The binder covered a largely nonpolar surface of Class I hydrophobin 1 from Coprinopsis cinerea, where a leucine-bearing helix lies beside strands and loops that mix greasy side chains with small polar ones.

Target sequence: APGGRPSEVEYEQCNGGEIQCCNSYQKADSLDYNTSKLLGLLNIDVKQITAGVGLTCTGINAVGIGGGSSCTQQKVCCTNNKFNGVVALGCSPINVSL

Starting binder sequence: NDFLKSLSPRERREWRRQRRLRETKRGIRIYRIILRRFRRRGNTELFRKVRALLEETIAARAAILREQ

In silico complex, binder last:
Amino acid sequence: APGGRPSEVEYEQCNGGEIQCCNSYQKADSLDYNTSKLLGLLNIDVKQITAGVGLTCTGINAVGIGGGSSCTQQKVCCTNNKFNGVVALGCSPINVSL
Amino acid sequence: NDFLKSLSPRERREWRRQRRLRETKRGIRIYRIILRRFRRRGNTELFRKVRALLEETIAARAAILREQ
Repeated sequence: APGGRPSEVEYEQCNGGEIQCCNSYQKADSLDYNTSKLLGLLNIDVKQITAGVGLTCTGINAVGIGGGSSCTQQKVCCTNNKFNGVVALGCSPINVSL
Repeated sequence: NDFLKSLSPRERREWRRQRRLRETKRGIRIYRIILRRFRRRGNTELFRKVRALLEETIAARAAILREQ
């Protein structure tokens, strides 16, 4: 039965990373001033950031027991998570077609 | 920026002002979420630093709203 997904497509698009639900996503080449200040405060070297940055993220593949999770915010695939999801690095948007 | 070049100087200033309003609103929301996480975890030094960023952003937004 449909549960507001296709979650299998999302897992396929995130090979080698973790699916995150983030309140904000920004491309590494388009970080706004507030994000840059935060990253500097956390001692994260912005020159080492590739792809994009997720802000205030939650891992959605770790939420349910055998069930899917929903995300009403920005779904992204990230390779690194810092400070319990305050910042996620190496993020790419998950593009899902119907 | 080809989009910005197509705008008059007044339209360009207003476009930038609206962008800054959106960015500060988002930043305030994000910083408040982060502060709750650091407070609950007892991370006092990072909490104080992020609170300072929040206060700075609130002040910046208030200044933008006062512009004409």

All structures and outcomes here were computed, with each design judged at its predicted interface, and none was measured. At the start, binder helix 2 lay across target L55, T56 and V86, while binder helix 3 met target K37, L41 and L42. Each round made substitutions in the current lead, the best binder up to that point.

## Round 1: T57->Y

The substitution T57->Y was made, and the predicted outcome for binding was a steep decline. Binder T57, in helix 3, had only grazed target N34. With tyrosine, the complex could not be modelled reliably, perhaps because the ring lacked room beside the target helix.

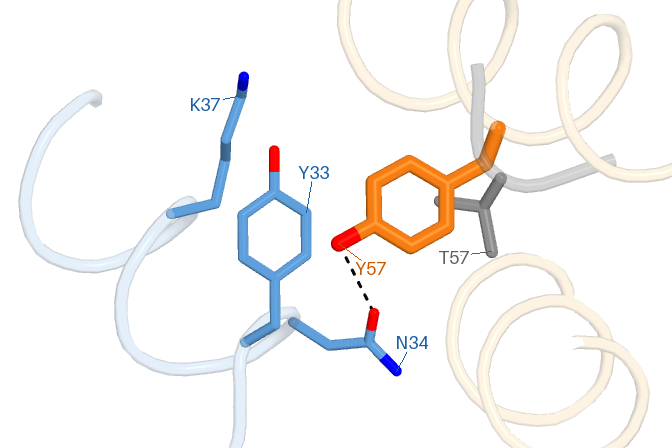
T57->Y beside target Y33, N34 and K37, with the old side chain gray, the new one orange and target residues blue. Dashes in these pictures mark polar contacts in a single prediction; the discussion ignores those that don't recur across predictions.

## Round 2: W15->Y

In this binder, W15->Y reduced predicted binding. Neither ring made lasting contact with the target, yet binder I30 lost target S24 and binder F38 lost target V86. An indirect effect along helix 2 was possible, but the contacts gave no clear cause.

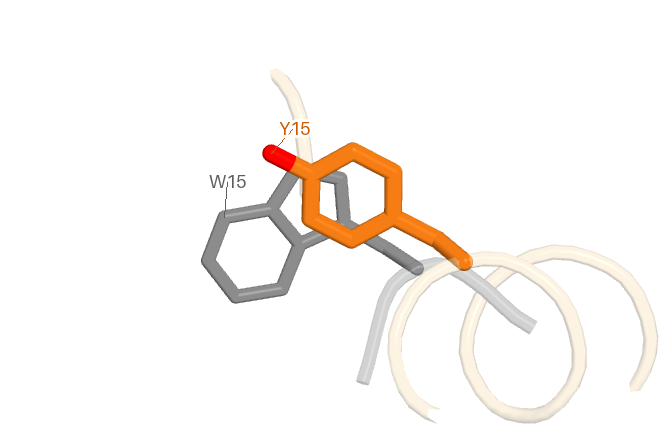
W15->Y, with no target residue near enough to draw.

## Round 3: I34->M + L46->N

The computed call for I34->M + L46->N was a loss. Binder M34 kept isoleucine's contacts with target L38, T56 and V86 and added L55. In helix 3, polar N46 still met target L42 but gave up F83. Uncovering that aromatic ring may have outweighed methionine's longer reach, though neither substitution was tested alone.

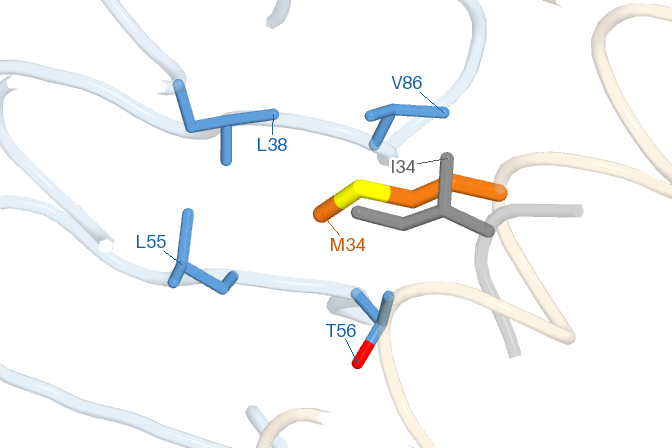
I34->M among target L38, L55, T56 and V86.

## Round 4: I34->W

With I34->W, the modelled outcome was a large decline. Tryptophan kept isoleucine's partners and hydrogen-bonded to target T56, but the binder shifted, and its R29 and I30 let go of target N23. The rigid indole was probably too bulky for this central position.

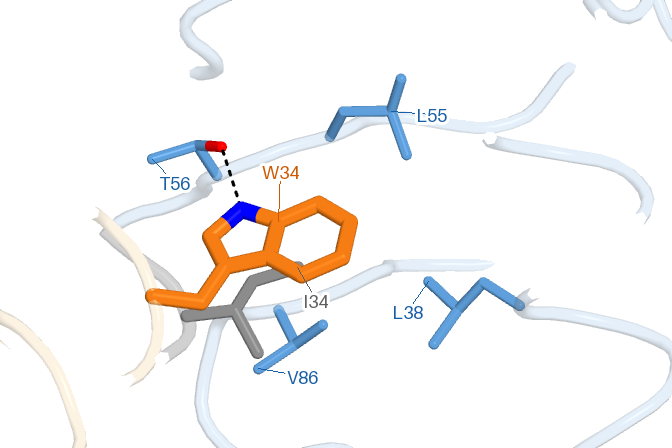
I34->W among target L38, L55, T56 and V86.

## Round 5: E23->D

E23->D weakened predicted binding. Binder E23, in helix 2, had rested against target D32 despite their shared negative charge. The shorter aspartate left that contact, and its backbone hydrogen-bonded to target N34. Binder R29 and I30 also lost target N23, suggesting that glutamate helped seat the helix.

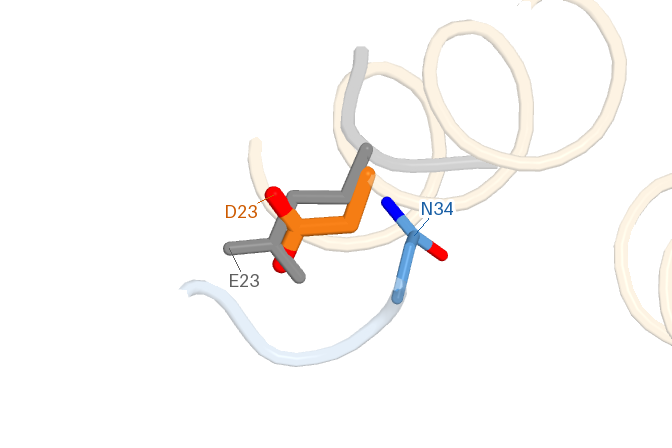
E23->D near target N34, with the old binder laid onto the new pose.

## Round 6: Y31->F

The predicted call for Y31->F was essentially no change, so it was not kept. Binder residue 31, in helix 2, lost its hydrogen bond to the target N34 backbone, but the ring stayed against N34 and added target L38. Nonpolar packing may have repaid the lost bond.

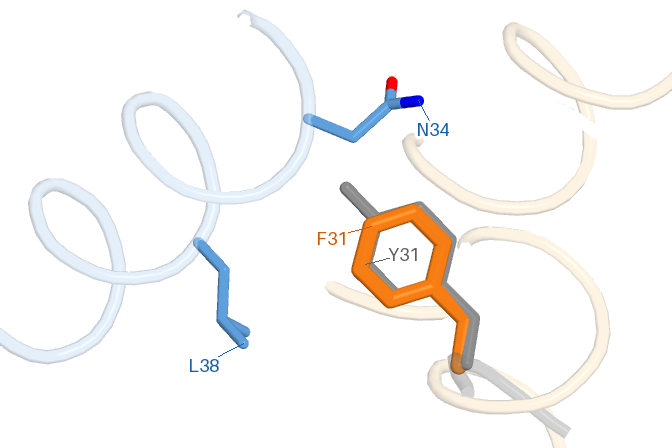
Y31->F beside target N34 and L38.

## Round 7: E23->R

The charge was reversed by E23->R, and the computed outcome was a decline. Arginine could in principle have paired with target D32, but it merely brushed target N34. As with aspartate, binder R29 and I30 lost target N23, so relieving the charge repulsion was evidently not enough.

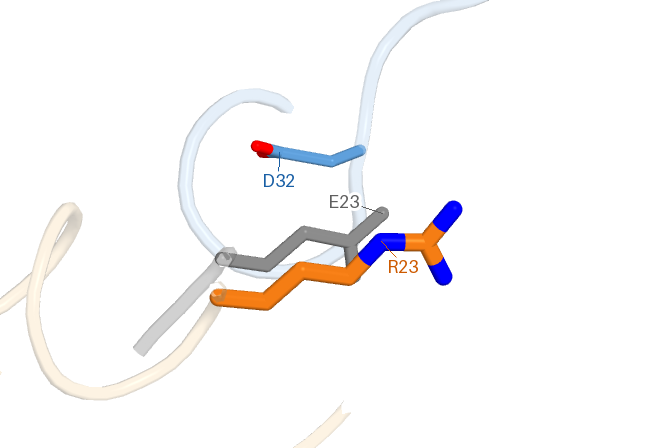
E23->R near target D32.

## Round 8: I34->M + R41->M + L46->N

Together, I34->M + R41->M + L46->N boosted predicted binding, and this variant became the current lead. Binder M34 and N46 made the same contacts as in round 3. Binder R41, late in helix 2, had scarcely reached target N84, whereas M41 lay against both F83 and N84. Binder F38 also gained target F83.

Only R41->M separated this design from round 3, so it accounted for the turnaround in this background. Methionine's flexible, nonpolar chain plausibly covered the ring that binder N46 had left exposed.

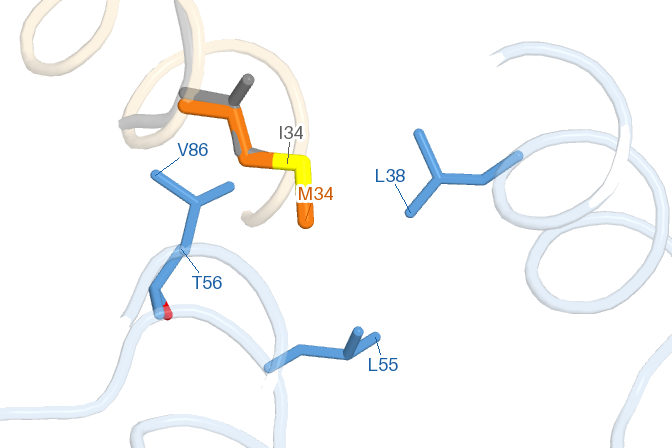
I34->M among target L38, L55, T56 and V86.

## Round 9: A60->D

The modelled call for A60->D was a slight gain, and it was carried forward. Neither side chain at this helix 3 position held a contact with the target, so the interface did not explain the difference.

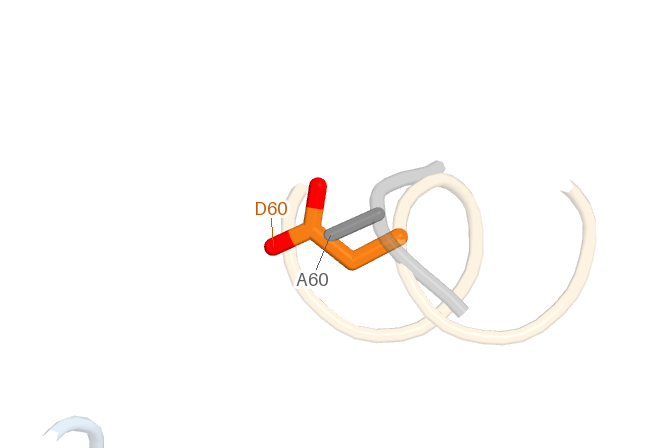
A60->D, with no target residue near enough to draw.

## Round 10: R37->L + K49->I

After R37->L + K49->I, predicted binding was about the same, and the current lead stood. Binder L37 still touched target V86 but lacked arginine's hydrogen bonds to the backbone of target C57 and N84. Binder I49 likewise stayed against target L41 without lysine's bond to its backbone. Either those bonds contributed little, or a new one from binder T57 to target N34 compensated.

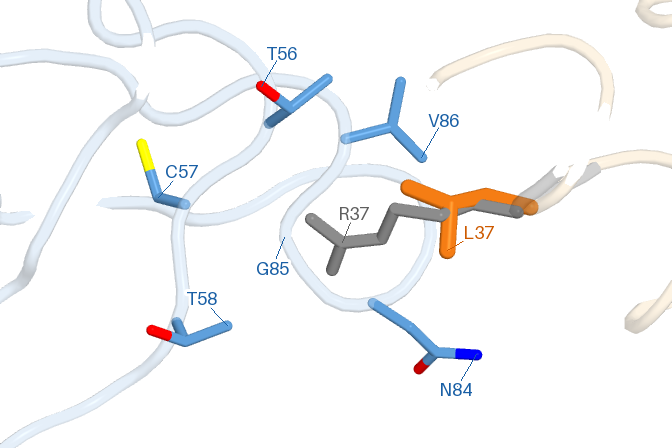
R37->L near target C57, N84 and V86.

## Round 11: N43->T + T57->Q

The pair N43->T + T57->Q reduced computed binding. Binder loop residue 43 lost its faint touch on target F83, and binder Q57 only skimmed target N34, as threonine had. Farther away, binder R26 lost a salt bridge with target D32, and binder I30 lost target N23. Neither substitution could be blamed individually.

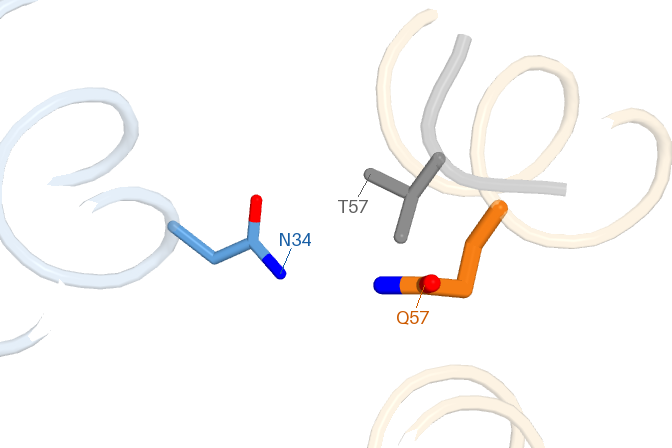
T57->Q beside target N34.

## Round 12: E23->M + N46->F

The predicted call for E23->M + N46->F was a loss. Binder F46 kept target L42 and added F83, a natural nonpolar match. However, binder M23 had no stable partner, the bridge from binder R26 to target D32 broke, and binder I30 left target S24 and L55. These losses may have masked any benefit from the ring.

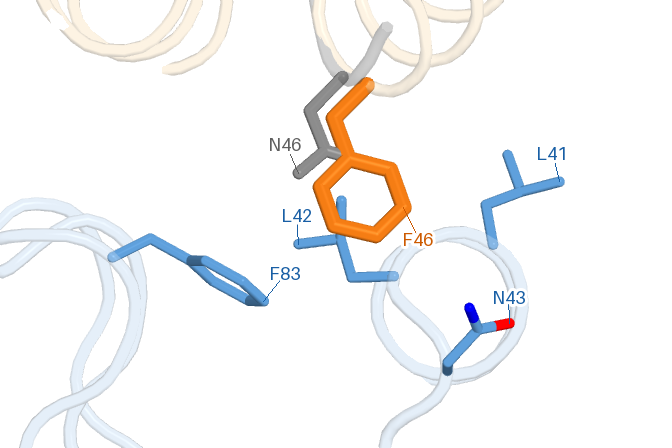
N46->F near target L41, L42, N43 and F83.

## Round 13: S8->T + E23->N + A63->E

The binder received S8->T + E23->N + A63->E, and the modelled outcome was a decline. Binder positions 8 and 63 had no lasting target contact before or after, while position 23 lost its contact with target D32. This matched the earlier replacements of glutamate, although the combination prevented firm attribution.

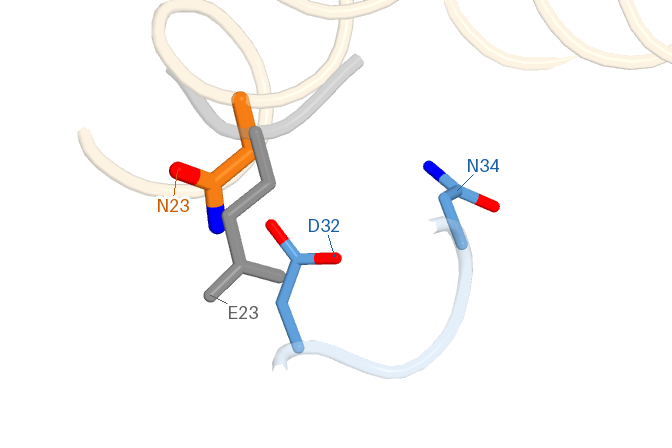
E23->N near target D32 and N34.

## Round 14: R16->Y

R16->Y did not appreciably alter predicted binding and was set aside. Neither arginine nor tyrosine engaged the target from this part of helix 2, consistent with a position outside the interface.

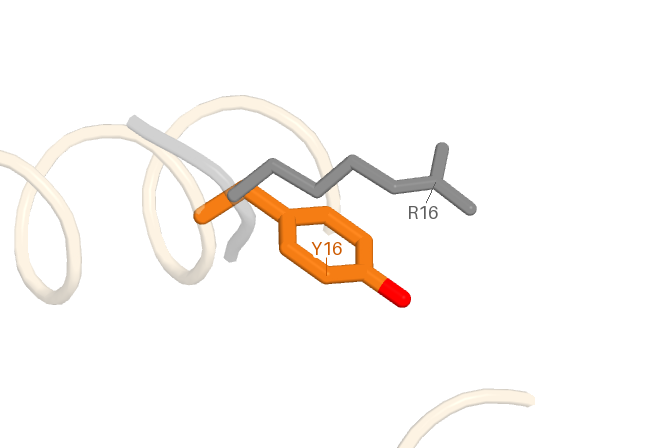
R16->Y, with no target residue near enough to draw.

## Round 15: L53->E

The computed call for L53->E was little change, and leucine stayed. Binder L53, in helix 3, had nestled against target K37, L38 and L41. Glutamate gave up target L38 but formed a salt bridge with K37, apparently an even trade of nonpolar contact for charge pairing.

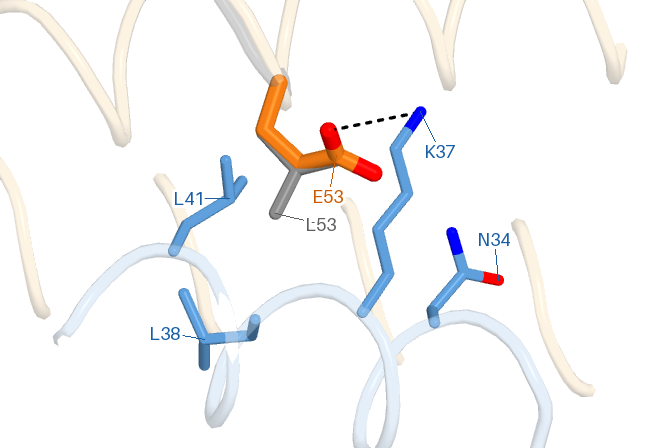
L53->E beside target K37, L38 and L41.

## Round 16: I30->L + V50->Y

With I30->L + V50->Y, the predicted outcome was a severe decline, and no dependable binding arrangement emerged. Binder I30 had sat on target N23, S24 and L55, while binder V50 lightly touched target L38, L41 and L42. Altered branching at 30 or crowding by tyrosine at 50 could each have been responsible.

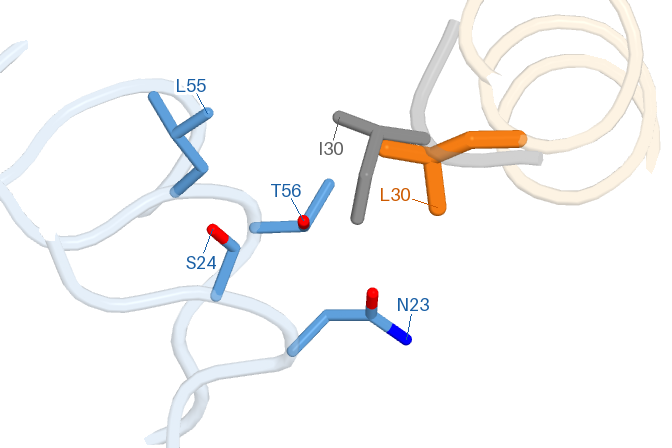
I30->L near target N23, S24, L55 and T56.

## Round 17: K49->I

Alone, K49->I left modelled binding about level and was not retained. As in round 10, isoleucine kept the contact with target L41 but lost the bond to its backbone, while binder T57 hydrogen-bonded to target N34. Lysine's charge therefore seemed dispensable.

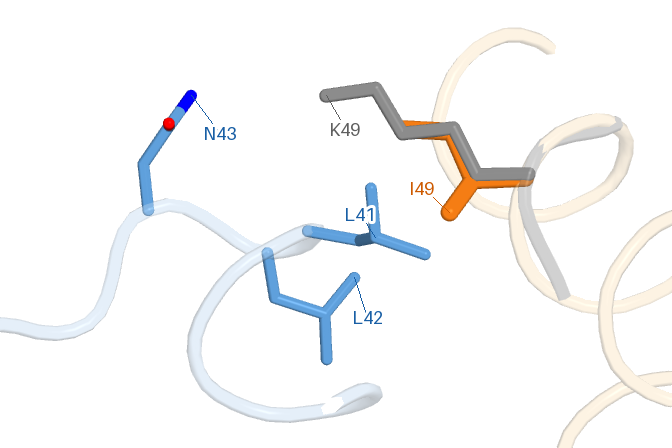
K49->I beside target L41, L42 and N43.

## Round 18: R16->Y + Y31->F

The predicted call for R16->Y + Y31->F was a gain, and both were kept. Binder Y16 remained off the interface. Binder F31 gave up tyrosine's hydrogen bond to the target N34 backbone and pressed against target N34 and L38.

Each substitution had been neutral alone, R16->Y on this same lead and Y31->F on the starting binder. The phenyl ring may have needed either Y16 or the intervening substitutions to pay off, but the contacts did not settle this.

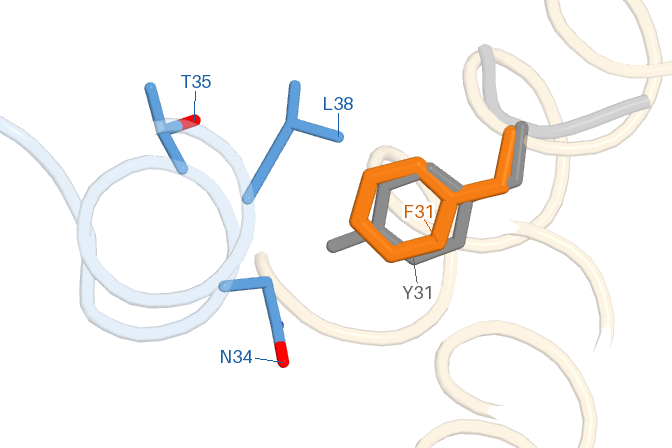
Y31->F beside target N34, T35 and L38.

## What the predictions favored

The best design came from round 18 and ranked far above the start in predicted binding. It carried R16->Y + Y31->F + I34->M + R41->M + L46->N + A60->D.

Final binder sequence: NDFLKSLSPRERREWYRQRRLRETKRGIRIFRIMLRRFRRMGNTENFRKVRALLEETIADRAAILREQ

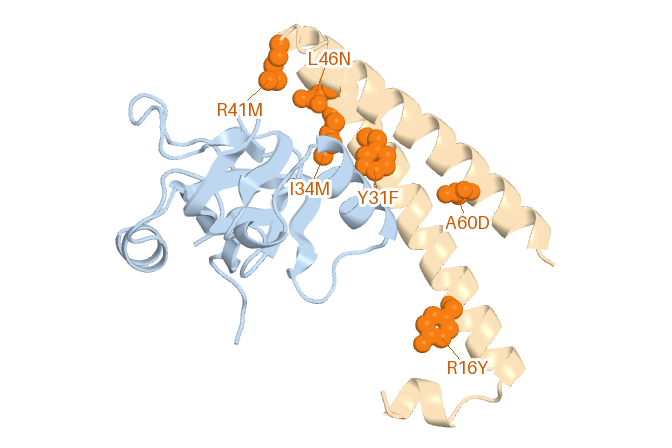
The final complex, with the target pale blue, the binder pale orange and side chains that differ from the start as orange spheres.

The predictions favored a nonpolar face along binder helix 2. Binder I30 and I33 covered the target strands, F31 met target N34 and L38, and flexible M34 spanned target L38, L55, T56 and V86. Binder F38 and M41 covered target F83, and methionine in place of arginine at 41 was the clearest single contribution at the interface.

Around that face, the models preferred glutamate at binder 23, where it lay against target D32 alongside the salt bridge from binder R26. Other binder positions were more forgiving: 37 accepted leucine when paired with I49, 49 took lysine or isoleucine, and 53 took leucine or glutamate.

The predictions disfavored large rings at binder 34 and 57, the pair I30->L + V50->Y, tyrosine in place of binder W15, and every design that replaced binder E23. Overall, they favored covering the target's exposed nonpolar residues with side chains that fitted without displacing the binder.